The target is a DUF4258 domain-containing protein from Acidiferrobacter sp. SPIII_3, and the stretch used here may be only one domain of it. The binder is a 91-residue helical minibinder.

Target sequence: MDCSEVKFSGHAVQRMFERDIPKAAIMAIINNGEIIQHYPSGVSVLILGFAGNRPLHVVVARLPEGGTCLVVTTYVPDPQIWSDDYRSRRTP

Starting binder sequence: SSRKEEERKALKQIKPLVKRLMRAKDDEARQEIIKEIMKIIEKQKDSDPWQDLADALEDVGDGEKEGVVALLAMVEAWMGAAEEEEEEEEQ

Co-folded model of the target and the binder:
């Protein structure tokens, strides 16, 4: 994902702290991760990446000004919700 | 599952309100839309994702435009599961 600047919402910072996810891991995922979903509004995407063996989903929104991206939240994909490769939601 | 249908309906109500919130030009319009969204969230307070929406909505109330973008992104991430169920029903 091409971002000229990356900002973190207060909510995302809180989730990173709670889940022991370092900022450097999020930055690596934004730069090198796989976009697995483009949400319908066109505002945000879901990116899959890894910190070591730990899968991470990062929700990133593109702000209207100047190529700035906002990290909205991040989490470890729940294996009850997500497929074994973390790219698709399981059908119940 | 039918348990998730209540959440799907709530998210479908919230998304257009968030889009209106993104376009609101004055504080009175913004606060009225926030109240409408909060009423819907209040009915759905059984899980952490609803608390995440409420927290993001408070950021919007403080006048941060980044909060509105975050709110829409959370709603859409959550609706992804609901949209998958809706597509199955059409078949």
């Amino acid at each position: 994902m091409d971002c000229s600047e990356v900002k973190f919402s207060g909510h995302a910072v809180q989730r990173m702290f709670e889940r022991d996810i370092p900022k450097a891991a999020i930055m690596a995922i934004i730069n090198n991760g796989e976009i697995i979903q483009h949400y319908p509004s066109g505002v945000s995407v879901l990116i899959l990446g890894f910190a070591g063996n730990r899968p991470l989903h990062v929700v990133v929104a593109r702000l209207p000004e100047g190529g700035t991206c906002l990290v909205v939240t991040t989490y470890v994909p729940d294996p009850q919700i997500w497929s074994d490769d973390y790219r698709s939601r399981r059908t119940p | 599952s039918s348990r998730k249908e209540e959440e799907r309906k709530a998210l479908k109500q919230i998304k257009p309100l968030v889009k209106r919130l993104m376009r609101a030009k004055d504080d009175e319009a913004r606060q009225e839309i926030i109240k409408e969204i909060m009423k819907i969230i209040e009915k759905q307070k059984d899980s952490d994702p609803w608390q995440d929406l409420a927290d993001a909505l408070e950021d919007v109330g403080d006048g941060e435009k980044e909060g509105v973008v975050a709110l829409l992104a959370m709603v859409e991430a959550w609706m992804g599961a609901a949209e998958e169920e809706e597509e199955e029903e059409e078949q």

The site on the target combines greasy strand residues, such as Val72, with the aromatic ring of Tyr39 and several positive charges: Lys7, Arg15 and Arg89. The binder covers it with its third and fourth helices and the loop between them. At the start, binder Asp52 pairs with target Arg15, and binder Glu66 in the loop pairs with target Lys7. Along helix 4, binder Val69 lies against target Leu63, Leu72 against Val43, and Ala73 against Val72. Further along, binder Glu76 hydrogen-bonds to target Ser41, and Glu84 rests on target Arg89.

Both the structures and the effects on binding described here are computed estimates, and none has been tested by experiment.

## Mutant 1

The first mutant carries E66P and E76Q. In the starting design, binder Glu66 forms a salt bridge with target Lys7 and touches Leu63. Binder Glu76 lies against target Tyr39 and Ser41, hydrogen-bonding to both the side chain and the backbone of Ser41.

Predicted affinity is lower, so the starting design remains the best design so far. The model gives no reliable placement for the new side chains. Proline offers neither charge nor a large side chain at position 66, which may contribute, but the two mutations cannot be separated.

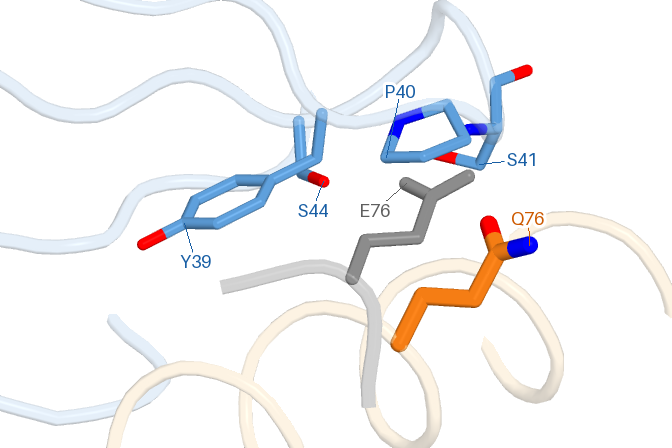
Close-up of E76Q, with the old side chain in gray, the new one in orange and target residues Tyr39, Pro40, Ser41 and Ser44 in blue. In every panel, a dashed line is a polar contact in that particular model; a bond that most other predictions lack is treated as absent in the text.

## Mutant 2

This mutant combines E66N, L72W and E76D, again on the starting design. Binder Glu66 and Glu76 have the contacts just described, and binder Leu72 sits against target Val43.

The calculation disfavors the set, and none of it is kept. The new contacts cannot be read with confidence. Aspartate keeps the charge of Glu76 but is shorter, so it may reach Ser41 less well; the larger tryptophan and the loss of charge at 66 are equally open suspects.

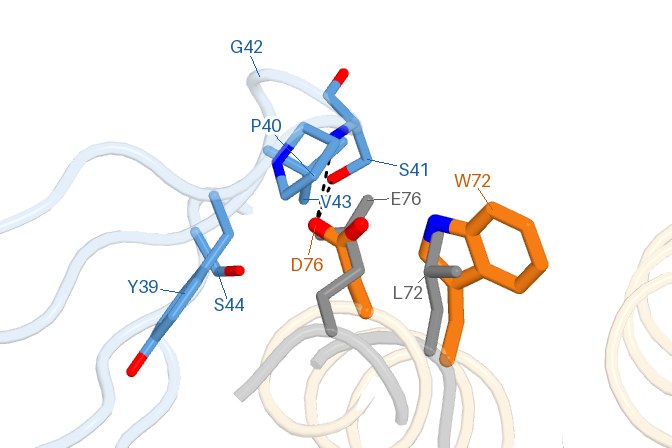
Close-up of E76D and L72W, with target residues Tyr39, Pro40, Ser41, Gly42, Val43 and Ser44.

## Mutant 3

Here A77H and G80T enter helix 4. Binder Ala77 touches target Tyr39 and makes a hydrogen bond from its backbone to Arg89. Binder Gly80 only grazes Arg89.

The pair is predicted to boost binding, and both mutations carry forward in the best design so far. Binder His77 now hydrogen-bonds to target Tyr39 and Tyr75 and lies against both rings and Val59. Thr80 adds only light contact with Gln37, Tyr39 and Arg89. An aromatic side chain that is also polar plausibly suits this tyrosine-rich patch, though the mutations are not tested apart.

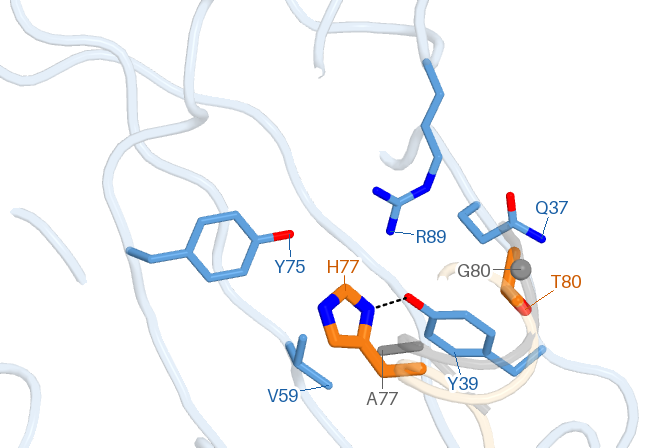
Close-up of A77H and G80T, with target residues Gln37, Tyr39, Val59, Tyr75 and Arg89.

## Mutant 4

The mutations are E66P, A73V and A81G. Binder Glu66 pairs with target Lys7 and touches Leu63 and Leu70, Ala73 sits against Val72, and Ala81 brushes Arg89.

This is expected to be a much weaker binder, and the best design so far stands. The modeled interface is too uncertain to show what replaces the old contacts. Valine is bulkier than alanine and may crowd position 73, but proline at 66 and glycine within helix 4 could also be responsible.

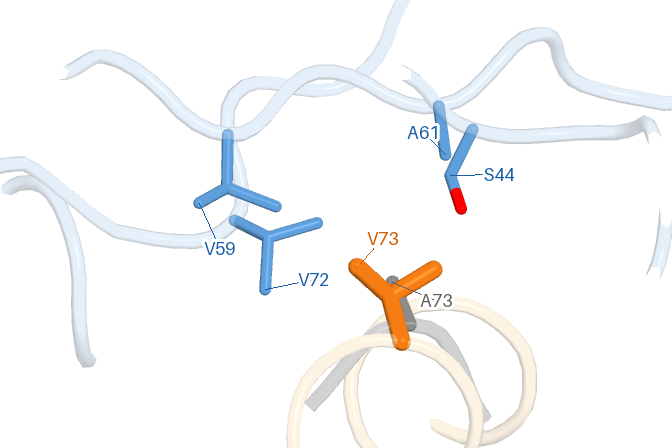
Close-up of A73V, with target residues Ser44, Val59, Ala61 and Val72.

## Mutant 5

A81Q and E85D are placed near the end of helix 4. Binder Ala81 makes only slight contact with target Arg89, and Glu85 has no lasting contact with the target.

Predicted affinity is essentially unchanged, and the mutations are not carried forward. Yet there are new contacts: binder Gln81 reaches target Trp82 and Arg89, and Asp85 forms a salt bridge with Arg89. The contacts do not explain why these additions bring no predicted gain.

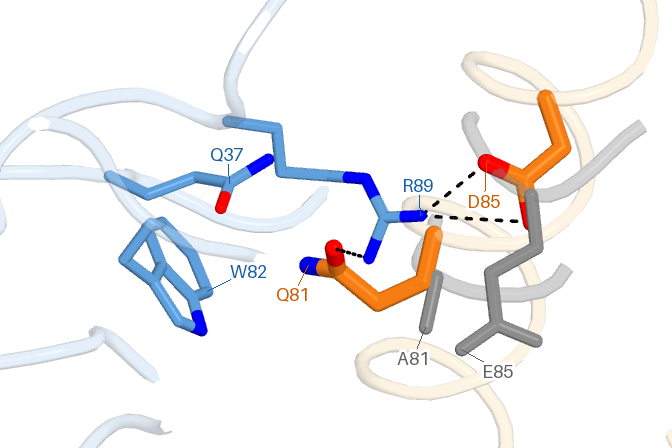
Close-up of A81Q and E85D, with target residues Gln37, Trp82 and Arg89.

## Mutant 6

Three mutations come together: A56H, E66Y and V75T. Neither binder Ala56 in helix 3 nor Val75 in helix 4 has a lasting target contact. Binder Glu66 still holds Lys7 by a salt bridge and touches Leu63 and Leu70.

Predicted affinity increases greatly, and all three join the best design so far. Binder His56 now lies against target His11 and Val72 and hydrogen-bonds to the backbone of Val72. Tyr66 covers Lys7, Leu63 and Pro64 and hydrogen-bonds to Glu65. Thr75 still touches nothing consistently. The larger, partly polar rings at 56 and 66 probably help by filling more of the surface, but their shares are unknown.

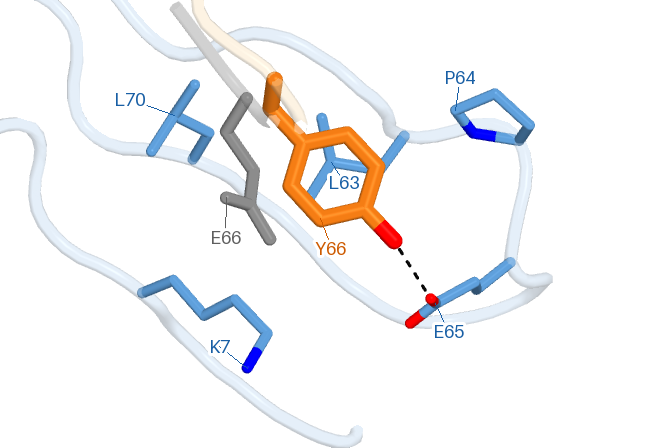
Close-up of E66Y, with target residues Lys7, Leu63, Pro64, Glu65 and Leu70.

## Mutant 7

L72Y, H77I and E88Y are introduced. Binder Leu72 lightly meets target Ser41 and Val43. His77 hydrogen-bonds to Tyr39 and contacts Tyr39, Val59 and Tyr75, while Glu88 touches Thr91.

The combination is strongly disfavored by the calculation and is dropped. Binder Ile77 retains Tyr39 and Val59 but cannot make the side-chain hydrogen bond, a likely part of the loss. Tyr72 sits on Ser41, and Tyr88 gains contact with Pro92, including a hydrogen bond to its backbone. Those gains evidently do not compensate in the prediction.

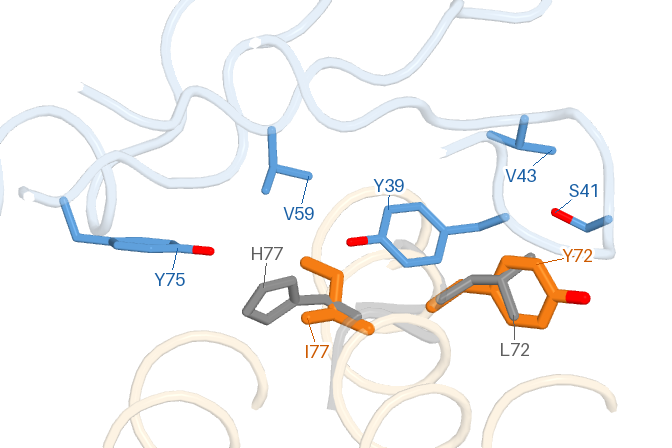
Close-up of H77I and L72Y, with target residues Tyr39, Ser41, Val43, Val59 and Tyr75.

## Mutant 8

Y66N and E85I are tried together. Binder Tyr66 covers target Lys7, Leu63 and Pro64 and hydrogen-bonds to Glu65; Glu85 has no lasting contact.

Predicted affinity falls sharply, leaving the best design so far unchanged. Binder Asn66 keeps only Leu63, and Ile85 contacts nothing consistently. Losing the broad aromatic surface at 66 is a reasonable explanation, although E85I may contribute.

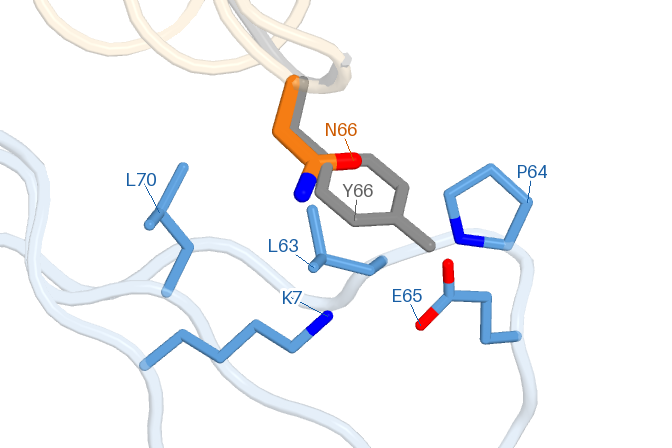
Close-up of Y66N, with target residues Lys7, Leu63, Pro64, Glu65 and Leu70.

## Mutant 9

The set is D48V, A73L and E84K. Binder Asp48 forms salt bridges with target Arg15 and Arg19, Ala73 rests on Val72, and Glu84 both touches and pairs with Arg89.

The calculation predicts much weaker binding, and the set is rejected. No trustworthy new contacts can be described. Valine cannot pair with the arginines, and lysine puts a positive charge near Arg89, so lost charge pairing is a likely factor; the bulk of Leu73 may be another.

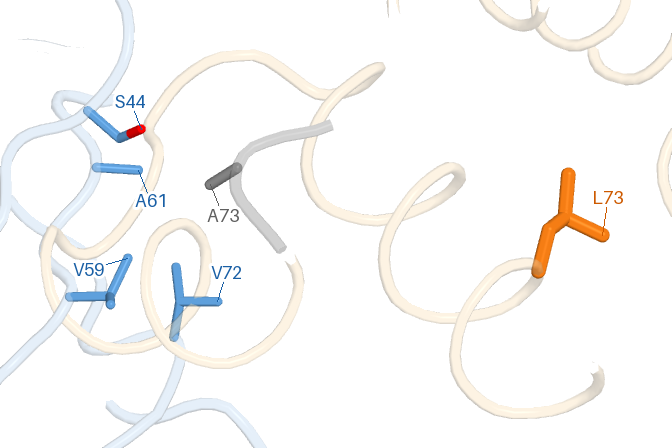
Close-up of A73L, the variant laid onto the earlier design's pose, with target residues Ser44, Val59, Ala61 and Val72.

## Mutant 10

H56L, A82V and E84Q are combined. Binder His56 contacts target His11 and Val72 and hydrogen-bonds to the backbone of Val72. Ala82 has no lasting contact, and Glu84 pairs with Arg89.

This mutant is expected to be a far weaker binder, so His56, Ala82 and Glu84 stay. Binder Leu56 still meets His11 but loses Val72, while Gln84 only skims Gln37 and Arg89. Leucine's inability to hydrogen-bond through its side chain may explain some of the drop, with the lost charge at 84 as a second candidate.

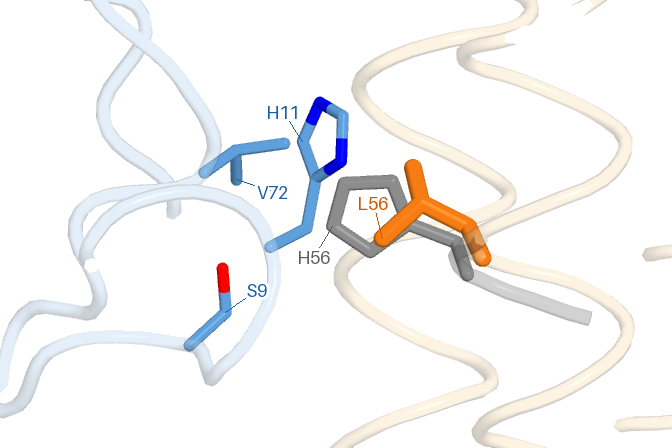
Close-up of H56L, with target residues Ser9, His11 and Val72.

## Mutant 11

K15L, D55E and A81D are made at once. Binder Lys15 in helix 1 grazes target Pro40, Asp55 touches and hydrogen-bonds to His11, and Ala81 brushes Arg89.

Binding is predicted to diminish greatly, and nothing is carried forward. Binder Leu15 loses its slight contact. Glu55 keeps the hydrogen bond to His11 and adds a salt bridge with Arg15, and Asp81 pairs with Arg89. On contacts alone this looks favorable, so they do not explain the result.

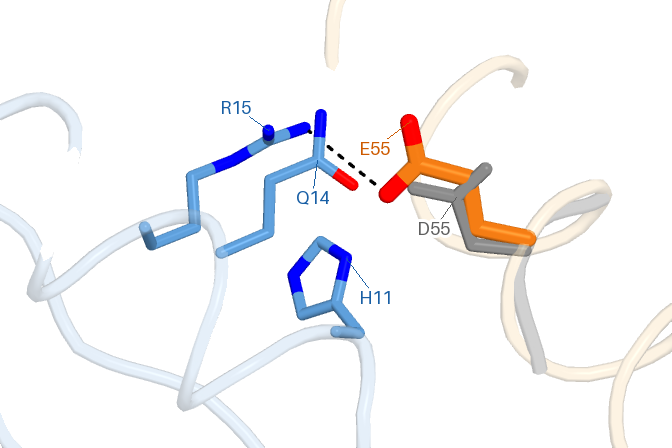
Close-up of D55E, with target residues His11, Gln14 and Arg15.

## Mutant 12

K15V, H56N and A81R are the mutations. The best design so far still has binder Lys15 near target Pro40, His56 on His11 and Val72, and Ala81 beside Arg89.

Predicted affinity is much lower, and the previous residues remain. Binder Val15 makes no lasting contact, and Asn56 merely skims His11. Arg81 brings a positive charge close to target Arg89. Loss of the aromatic ring at 56 and charge repulsion at 81 are both plausible costs.

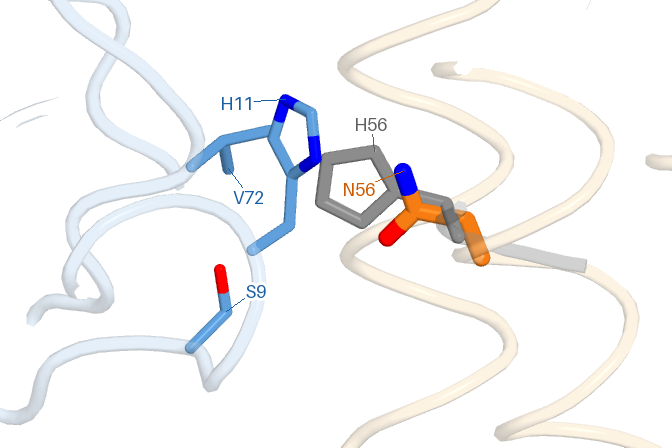
Close-up of H56N, with target residues Ser9, His11 and Val72.

## Mutant 13

A81P, E84N and E88A alter the end of the binder. Ala81 brushes target Arg89, Glu84 pairs with it, and Glu88 touches Thr91.

The calculation strongly disfavors this mutant, and the best design so far holds. Binder Pro81 does rest on Arg89, but Asn84 and Ala88 have no lasting target contacts. Proline is generally poorly suited to the middle of a helix, which may matter here alongside the lost charge at 84.

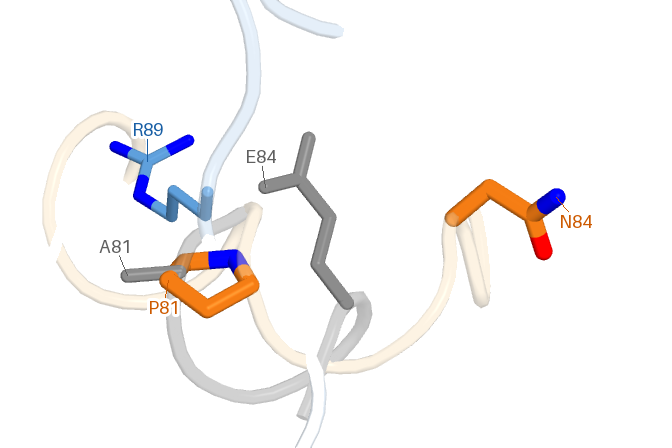
Close-up of E84N and A81P, the old binder laid onto the new pose, with target residue Arg89.

## Mutant 14

Q51F, A70E and A73T are introduced. Binder Gln51 slightly touches target Arg15, Ala70 lightly meets Leu70 and Val72, and Ala73 sits against Val72.

Predicted affinity decreases, and none of the three is kept. Binder Glu70 gains contacts with Ser9, Leu70 and Val72 and a hydrogen bond to His11; Thr73 hydrogen-bonds to Ser44. Phe51 makes no lasting contact. Elsewhere, binder Asp52 loses its salt bridge with Arg15, and His56 loses its hydrogen bond to Val72. Those losses may outweigh the gains.

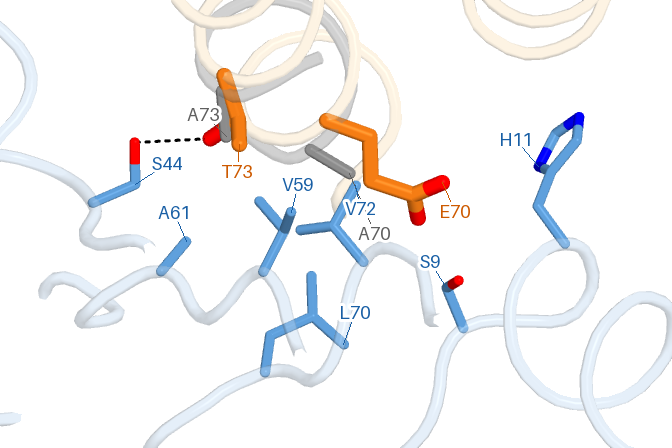
Close-up of A73T and A70E, with target residues Ser9, His11, Ser44, Val59, Ala61, Leu70 and Val72.

## Mutant 15

This mutant pairs Y66Q with A70V. Binder Tyr66 covers target Lys7, Leu63 and Pro64 and hydrogen-bonds to Glu65, while Ala70 lightly touches Leu70 and Val72.

It is expected to be a much weaker binder, and both mutations are discarded. The new placement is unreliable. Glutamine is polar but lacks tyrosine's aromatic ring, a plausible reason for part of the fall; the effect of Val70 remains unresolved.

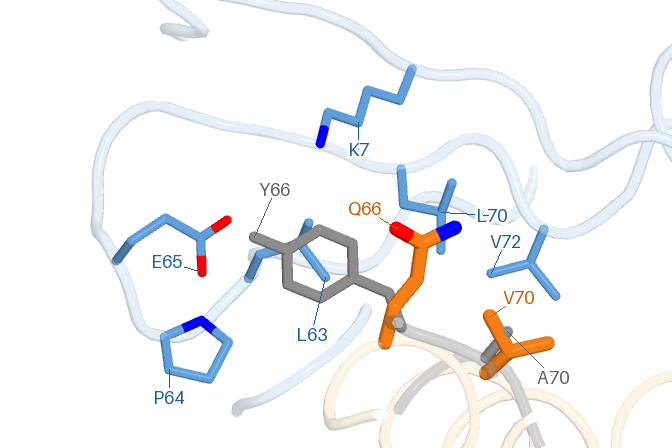
Close-up of Y66Q and A70V, with target residues Lys7, Leu63, Pro64, Glu65, Leu70 and Val72.

## Mutant 16

K15E and E76M are tested together. Binder Lys15 grazes target Pro40. Glu76 contacts Tyr39, Pro40 and Ser41 and hydrogen-bonds to the side chain and backbone of Ser41.

Predicted affinity drops by a large margin, so Lys15 and Glu76 are retained. The model does not define the new contacts well. Methionine lacks the carboxylate that Glu76 uses for hydrogen bonding, a likely contributor, though K15E changes at the same time.

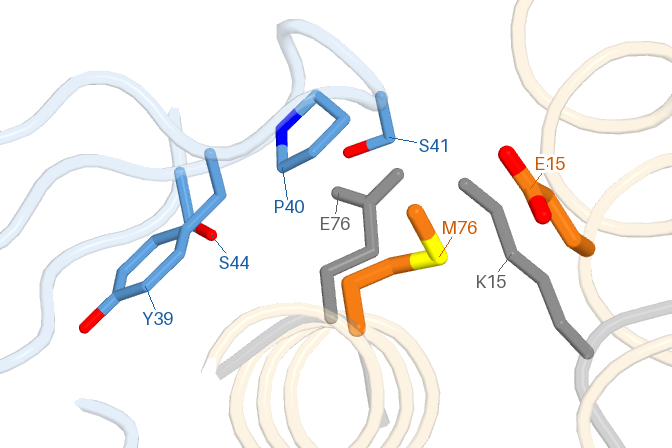
Close-up of E76M and K15E, with target residues Tyr39, Pro40, Ser41 and Ser44.

## Mutant 17

K15E now appears with A70G and A81Q. Binder Lys15 makes slight contact with target Pro40, Ala70 with Leu70 and Val72, and Ala81 with Arg89.

Predicted affinity is higher, and all three mutations enter the best design so far. Binder Gln81 lies against Trp82 and hydrogen-bonds to Arg89. Gly70 keeps its light contacts, Glu15 has no lasting one, and Glu84 loses its salt bridge with Arg89. The polar reach of Gln81 may help, but no single mutation can be given the credit.

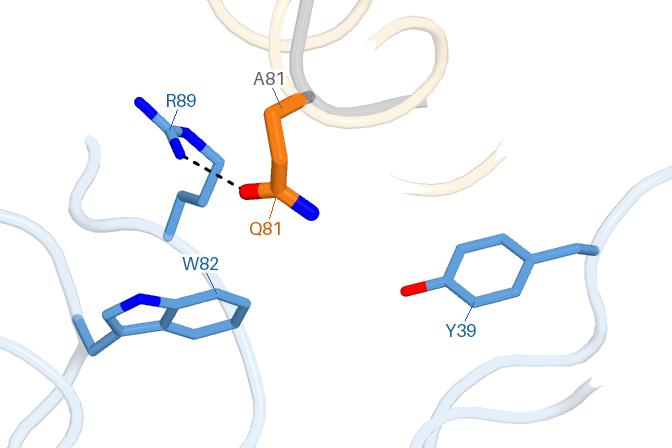
Close-up of A81Q, with target residues Tyr39, Trp82 and Arg89.

## Mutant 18

E15V and D59E are added to the updated design. Binder Glu15 has no lasting target contact, and Asp59 slightly touches Ser9 and Gly10.

The pair is disfavored by the calculation, and Glu15 and Asp59 stay. Binder Glu59 actually gains contact with Gly10 and hydrogen bonds to the backbones of Gly10 and His11, while Val15 remains without contact. The interface contacts do not account for the decline.

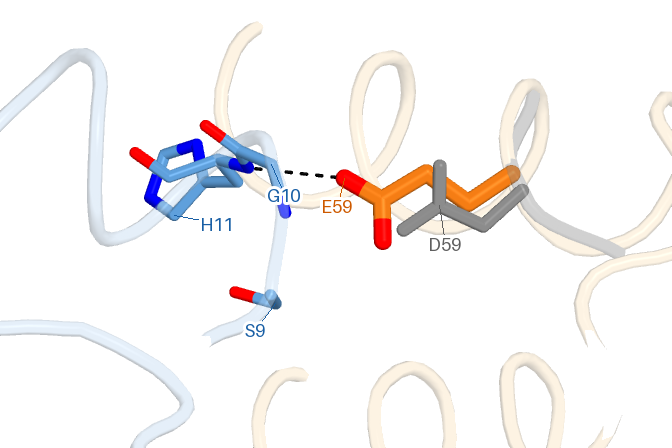
Close-up of D59E, with target residues Ser9, Gly10 and His11.

## Mutant 19

E84K and E85I change two neighboring acids. Binder Glu84 lies against target Arg89, and Glu85 forms a salt bridge with it.

The result is predicted to be a weaker binder, and neither mutation is accepted. Binder Lys84 still touches Arg89, but Ile85 has no lasting contact. Replacing two negative charges beside an arginine with one positive and one neutral side chain probably weakens the electrostatic match.

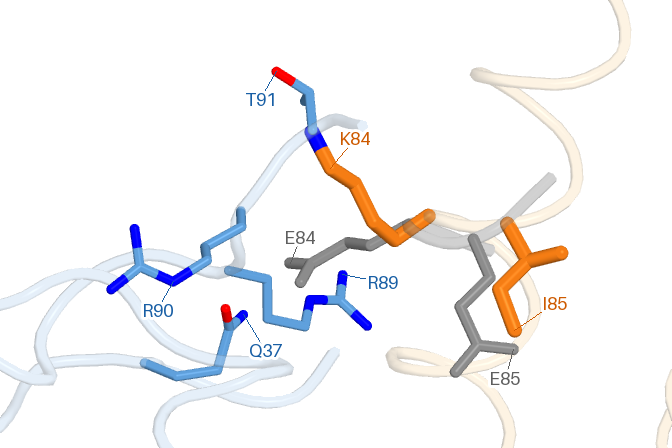
Close-up of E84K and E85I, with target residues Gln37, Arg89, Arg90 and Thr91.

## Final design

The overall best is mutant 17, which is predicted to bind far more strongly than the starting design. It carries K15E, A56H, E66Y, A70G, V75T, A77H, G80T and A81Q.

Final binder sequence: SSRKEEERKALKQIEPLVKRLMRAKDDEARQEIIKEIMKIIEKQKDSDPWQDLADHLEDVGDGEKYGVVGLLAMTEHWMTQAEEEEEEEEQ

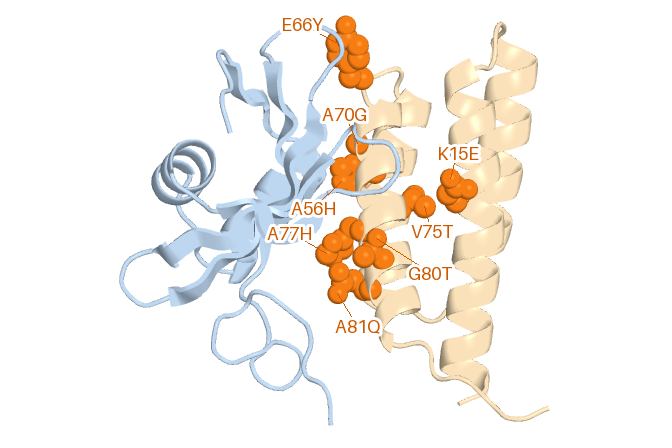
The whole final complex, with the target in pale blue, the binder in pale orange and the side chains that differ from the start as orange spheres.

## What this target wants from a binder

The predictions favor aromatic, partly polar side chains at three binder positions: His56 against target His11 and Val72, Tyr66 over Leu63 and Pro64, and His77 beside Tyr39 and Tyr75. Every tested replacement of these residues lowers predicted affinity, though always in company with another mutation.

Binder Glu76 is best kept for Ser41: glutamine, aspartate and methionine all appear in weaker predicted mutants. Ala73 is best kept small against Val72, since valine, leucine and threonine fare no better. At position 70, alanine and glycine are tolerated, while the mutants with glutamate or valine are disfavored.

Acidic residues suit the target's arginines. Asp48 and Asp52 face Arg15, and Glu84 and Glu85 lie near Arg89. The predictions advise against positive charge at binder positions 81 and 84. Gln81 is acceptable, but its benefit is uncertain: it appears once with no net change and once with a gain.

Finally, an added contact is not a reliable sign of improvement. D55E and D59E both gain polar contacts on paper, yet the mutants containing them are predicted to bind less well.